Designing a nanobody against an archaeal Roadblock/LAMTOR2 domain protein

The surface this nanobody covers is an exposed beta strand of an archaeal Roadblock/LAMTOR2 domain-containing protein, together with the loop leading into it. Every structure and binding change below comes from a computational model, and none has been observed experimentally.

Target: MEQRVLDGLLATEGVLQVALLDRDGLVTCTAPRHDDTVERLGQAVGPLDASKQSRITLHGEHGCVMAQSLKGGRVLILKCETGVNLGRIRGDFDQAIAAFDAAVL

Starting nanobody: EVQLQASGGGLVQAGGSLRLSCAASGSNFRIIYMAWYRQSPGKERELVAKSEGGSTEYADSVKGRFTISNDAAKNTVDLQMNSLKPEDTAVYYCNAFFRILGSSIIEYEEVWGQGTQVTVSS

Structure prediction before any mutation:
Amino acid sequence: MEQRVLDGLLATEGVLQVALLDRDGLVTCTAPRHDDTVERLGQAVGPLDASKQSRITLHGEHGCVMAQSLKGGRVLILKCETGVNLGRIRGDFDQAIAAFDAAVL
Amino acid sequence: EVQLQASGGGLVQAGGSLRLSCAASGSNFRIIYMAWYRQSPGKERELVAKSEGGSTEYADSVKGRFTISNDAAKNTVDLQMNSLKPEDTAVYYCNAFFRILGSSIIEYEEVWGQGTQVTVSS
């Protein structure tokens, strides 16, 4: 289920990388797989407020990084290209978050 | 969407002064902090000055020469640069970190301005 959600999010136009981190900040799932740069995404967003659902969006020269805390202390991270439809990406990001939050097992 | 507009760069003689200005525009946001960074060729981008609430922070290399000031009502931050030296030559970038208002969650965003060249000739 987790990989399927990430693969779906990766398929959104302009999305480059997606990762799921556990409450200790360790990467547990990625799309695409075996991407050495995924760990750097987790470090780039810094600490999110673990007591509340919160989102950070960072714009850089080579892309945009979006990260949100999930129920249960996990974090969903997405990197996308510059100049993309951020509204569409935010919508798909929200759907993925809803899927993870609904599946709290 | 919040955008930053920076201005005030240029060429100046050593010992001279320049004032940079940066304005954040958009709707439904609240600035947490604004900052100036600079980057010289072949070097990493470095913090020059940061204004967060009532607090200011400066790089050691500019303390006593540069002054950051903000106008919260206008969402602007200015950098007064006095006693300029050739090593202050760089592209200066405005940076802002802000909260998105009206969201159902706590949401923050960071954006950068385009940069403005400052050149200090000896």

Numbering runs sequentially along each chain and follows no antibody scheme. Binder residues 105 to 111, in the CDR3 loop, lie along the target from K52 to H59, with positions 106, 108 and 110 pairing backbone to backbone. Each design edits the working design, the best so far, and is compared with it.

1. Problem: Is predicted binding diminished by I105F? Solution: Yes, greatly. I105 rests against target Q53, whereas the phenylalanine design cannot be placed reliably on the target. The ring may be too bulky here.

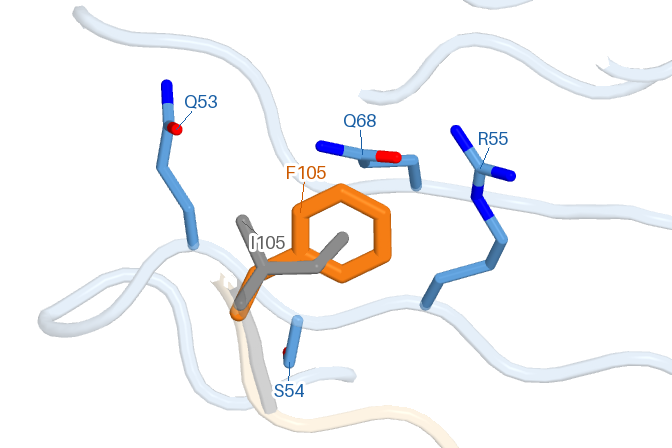
I105F near target Q53, S54 and R55, with the old side chain gray, the new one orange and target residues blue. Here and below, any dashes link polar atoms that lie close in one sampled model; the discussion ignores those that don't recur across predictions.

2. Problem: For predicted binding, is E110L an improvement or a regression? Solution: An improvement, and it becomes the working design. Both residues make backbone hydrogen bonds to target T57 and H59 and touch L58. Leucine is probably a better neighbor for that nonpolar side chain than charged glutamate.

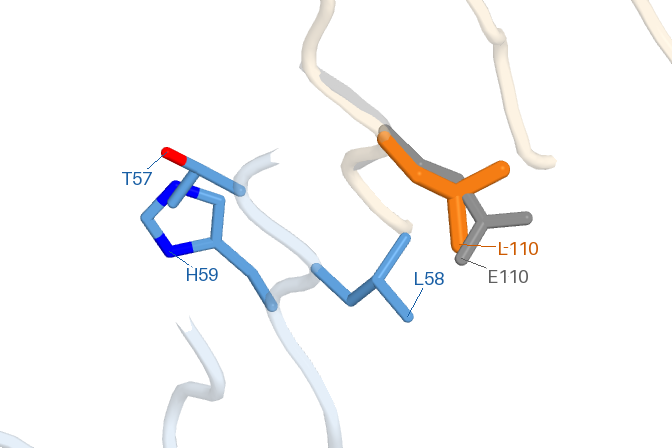
E110L beside target T57, L58 and H59.

3. Problem: Does I106L with E109G gain or lose predicted affinity? Solution: It loses a great deal. I106 lies against target K52 and S54, while E109 touches T57 and hydrogen-bonds to H59. After editing, no dependable binding arrangement emerges. Glycine removes a side chain and may loosen the strand, but either edit could be responsible.

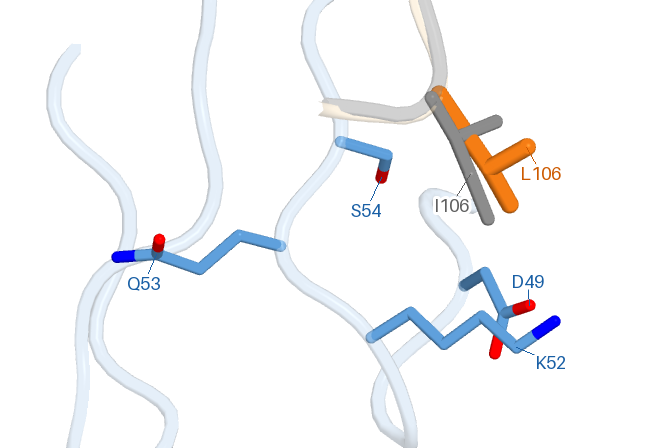
I106L near target K52, Q53 and S54.

4. Problem: Would one expect E109R to bind less well? Solution: Yes, much weaker binding is expected. The model cannot settle on a complex. Arginine replaces a hydrogen-bond acceptor for target H59 and brings positive charge toward target R90, both plausible costs.

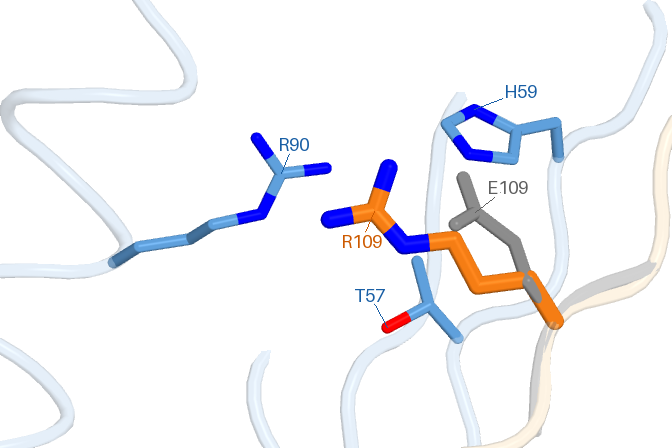
E109R laid onto the earlier pose, with target T57, H59 and R90.

5. Problem: Before ordering F98K with I106N, should we expect it to hurt binding? Solution: Yes, predicted binding suffers. N106 keeps the backbone bonds to target Q53 and R55 but loses touch with K52. Neither residue at 98 contacts the target consistently, though an indirect effect remains possible.

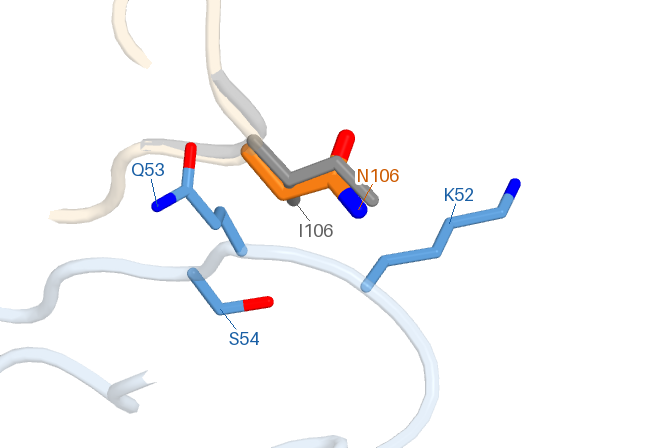
I106N beside target K52, Q53 and S54.

6. Problem: Does S104P with I106Y impair predicted binding? Solution: No, it improves it, and both edits join the working design. Y106 keeps isoleucine's backbone bonds and its contacts with target K52 and S54, while position 104 has no lasting contact before or after. A broader ring or a stiffer loop might help, but the contacts do not decide.

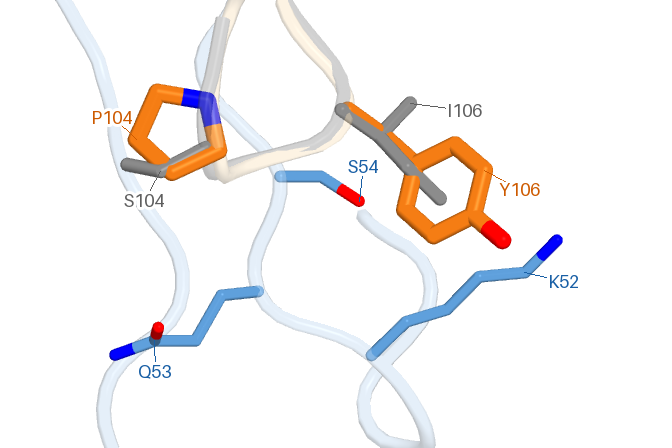
I106Y and S104P, with target K52, Q53 and S54.

7. Problem: Is predicted binding diminished by L110K with V111N? Solution: Yes, it is diminished. Both positions keep their contacts, and binder E1 and F97 newly touch target H59 and I56, respectively. However, binder W112 loses its hydrogen bond to the H59 backbone. That loss, or a charge beside target L58, may outweigh the gains.

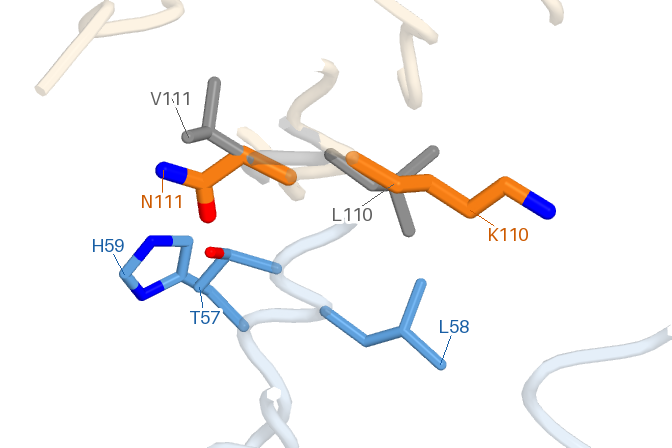
L110K and V111N beside target T57, L58 and H59.

8. Problem: Is Y108H with E109Y a predicted improvement or regression? Solution: A large regression. In the working design, Y108 rests on target I56, and E109 now forms a salt bridge with target R90. The edits shrink the first side chain and remove the second's charge, and the resulting placement is too uncertain to interpret.

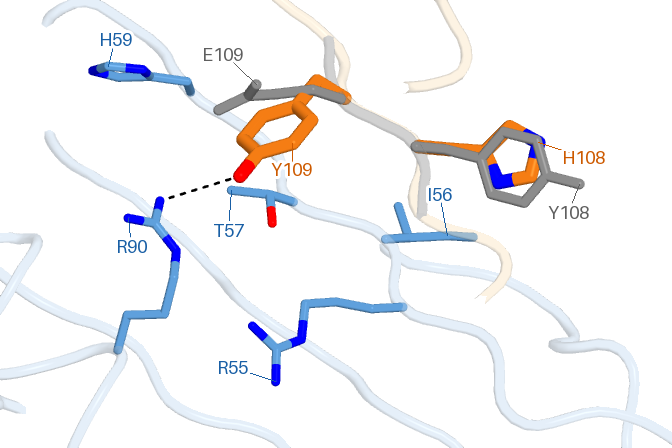
Y108H and E109Y near target I56, H59 and R90.

9. Problem: Does L110N with V111R gain or lose predicted affinity? Solution: It gains, and becomes the working design. N110 still touches target L58 but trades its backbone pairing with H59 for a side-chain bond to that backbone. R111 hydrogen-bonds to H59, which valine only touched, despite sitting near the like-charged target R90. Binder F97 and W112 gain contacts with target L58 and H59, respectively, and at target E61 a hydrogen bond from binder Q39 replaces a salt bridge from binder R45. The two edits cannot be credited separately.

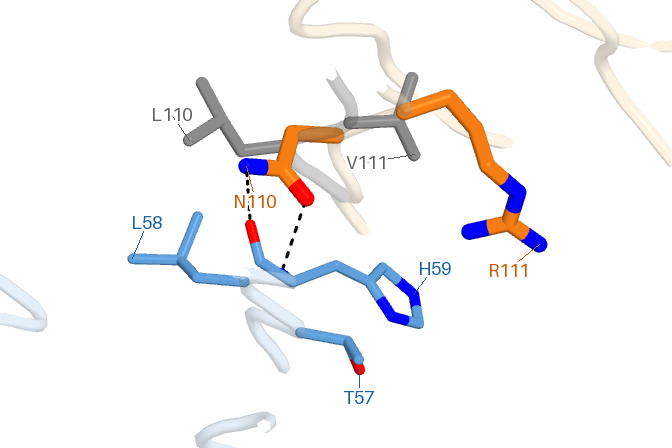
L110N and V111R beside target T57, L58 and H59.

10. Problem: Would one expect N28G with Y106N to bind less well? Solution: No, comparable binding is expected, and the working design stands. Position 28, in CDR1, makes no regular target contact either way. This time N106 preserves the contact with target K52 along with the backbone bonds, suggesting that a ring is not essential.

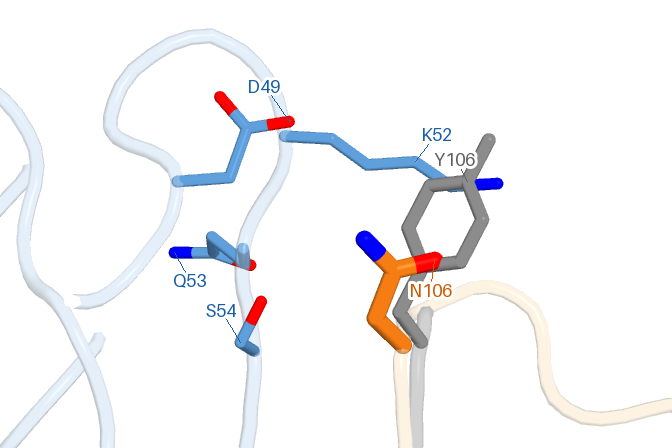
Y106N near target K52, Q53 and S54.

11. Problem: If we order F97Y, should we expect binding to suffer? Solution: Yes, severely. F97 leans on target L58, but with tyrosine the model finds no convincing complex. The added hydroxyl may be crowded or poorly satisfied in this nonpolar spot.

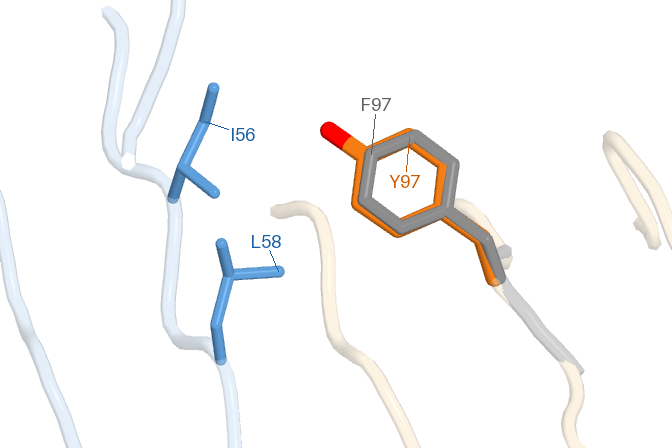
F97Y laid onto the earlier pose, with target I56 and L58.

12. Problem: Does Y106T with E109D impair predicted binding? Solution: Yes, greatly. T106 no longer touches target K52. D109 still hydrogen-bonds to target H59 but packs only against T57 and loses the R90 salt bridge. Aspartate may have the charge without the reach, although threonine could share the blame.

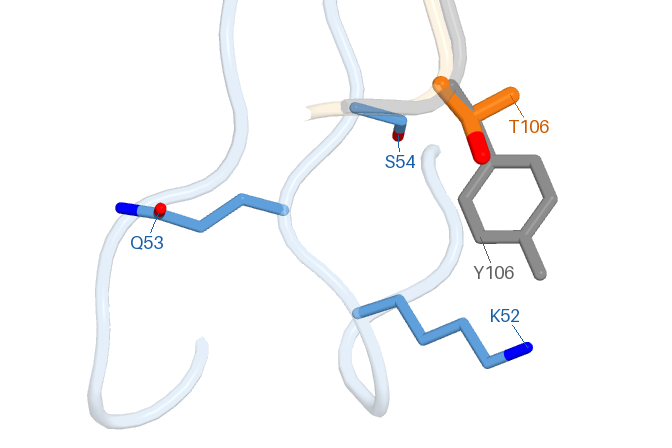
Y106T beside target K52, Q53 and S54.

13. Problem: Is predicted binding diminished by R99K? Solution: No, it is about the same, and the edit is not kept. Both side chains are positive, and neither holds a contact with the target.

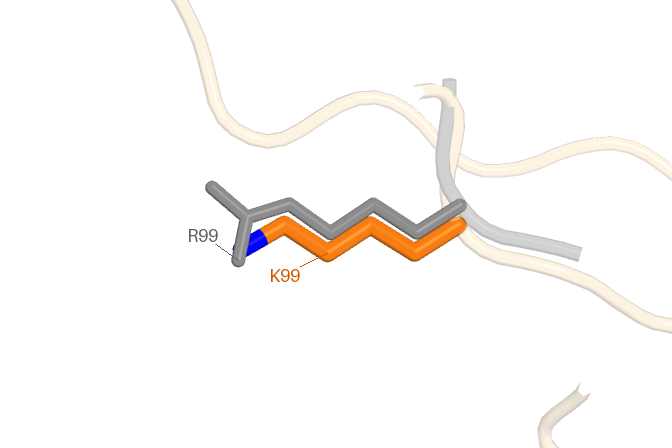
R99K, with no target residue close enough to draw.

14. Problem: Is Y106F with E107Y a predicted improvement or regression? Solution: A large regression. Y106 contacts target K52 and S54, and E107 lies against target R55, but the edited binder has no trustworthy placement. Losing an acid beside arginine is a plausible cause, though it is not tested alone.

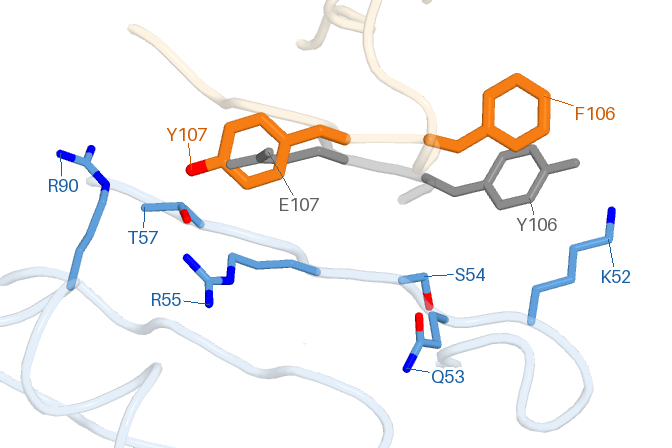
Y106F and E107Y laid onto the earlier pose, with target K52, S54 and R55.

15. Problem: Does N110S gain or lose predicted affinity? Solution: It loses affinity. Serine returns to backbone pairing with target H59 in place of asparagine's side-chain bond. Binder F97 leaves target L58, binder W112 stops packing on H59, and binder R45 replaces Q39 at target E61. Asparagine appears to hold this wider arrangement together.

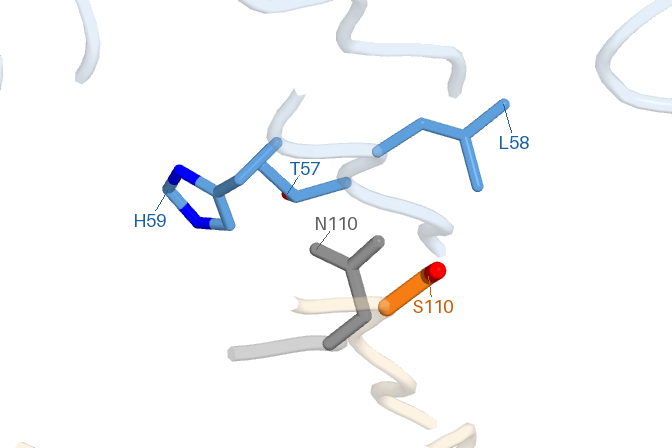
N110S beside target T57, L58 and H59.

16. Problem: Would one expect N110W to bind less well? Solution: Yes, much weaker binding is expected. The shifts largely resemble those with serine, but here binder W112 loses its hydrogen bond to the target H59 backbone. Tryptophan still touches target L58, yet its bulk may disturb its neighbors.

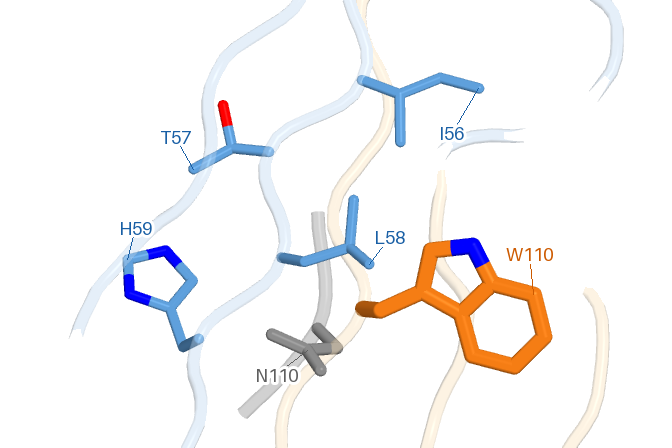
W110 from the N110W edit, near target I56, L58 and H59.

17. Problem: Before ordering F97Y with Y108S, should we expect it to hurt binding? Solution: Yes, predicted binding suffers badly. F97 and Y108 rest on target L58 and I56, respectively, but the edited binder docks differently, with Y97 hydrogen-bonding to target D7 and S108 to target R4. These bonds evidently do not make up for the original strand pairing.

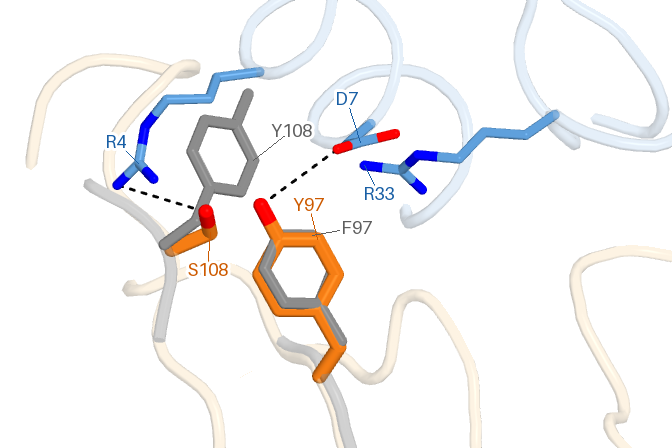
Y108S and F97Y near target R4 and D7, with the old binder laid onto the new pose.

The best design overall is design 9, carrying S104P, I106Y, E110N and V111R relative to the start. It is predicted to bind far better than the starting nanobody, with moderate confidence in the modelled interface.

Final nanobody: EVQLQASGGGLVQAGGSLRLSCAASGSNFRIIYMAWYRQSPGKERELVAKSEGGSTEYADSVKGRFTISNDAAKNTVDLQMNSLKPEDTAVYYCNAFFRILGSPIYEYENRWGQGTQVTVSS

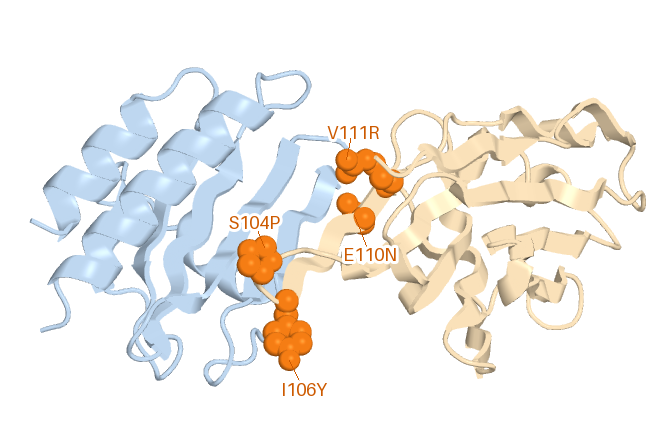
The final complex, with the target pale blue, the binder pale orange and changed side chains as orange spheres.

The predictions favor a binder that pairs with the target strand through the backbone at positions 106, 108 and 110. They favor nonpolar contact from F97 to target L58, and retain Y108 against target I56, though that tyrosine is never changed alone. Isoleucine suits 105, while 106 accommodates tyrosine or asparagine when contact with target K52 survives.

For polar contacts, they favor glutamate at 109, reaching target H59 and R90, and more tentatively at 107, beside target R55. Asparagine at 110, accompanied by R111 and W112, gives the preferred hydrogen bonding around target H59. The predictions argue against phenylalanine at 105, tyrosine at 97, serine or tryptophan at 110, and replacing E109, since every design that changes it fares far worse.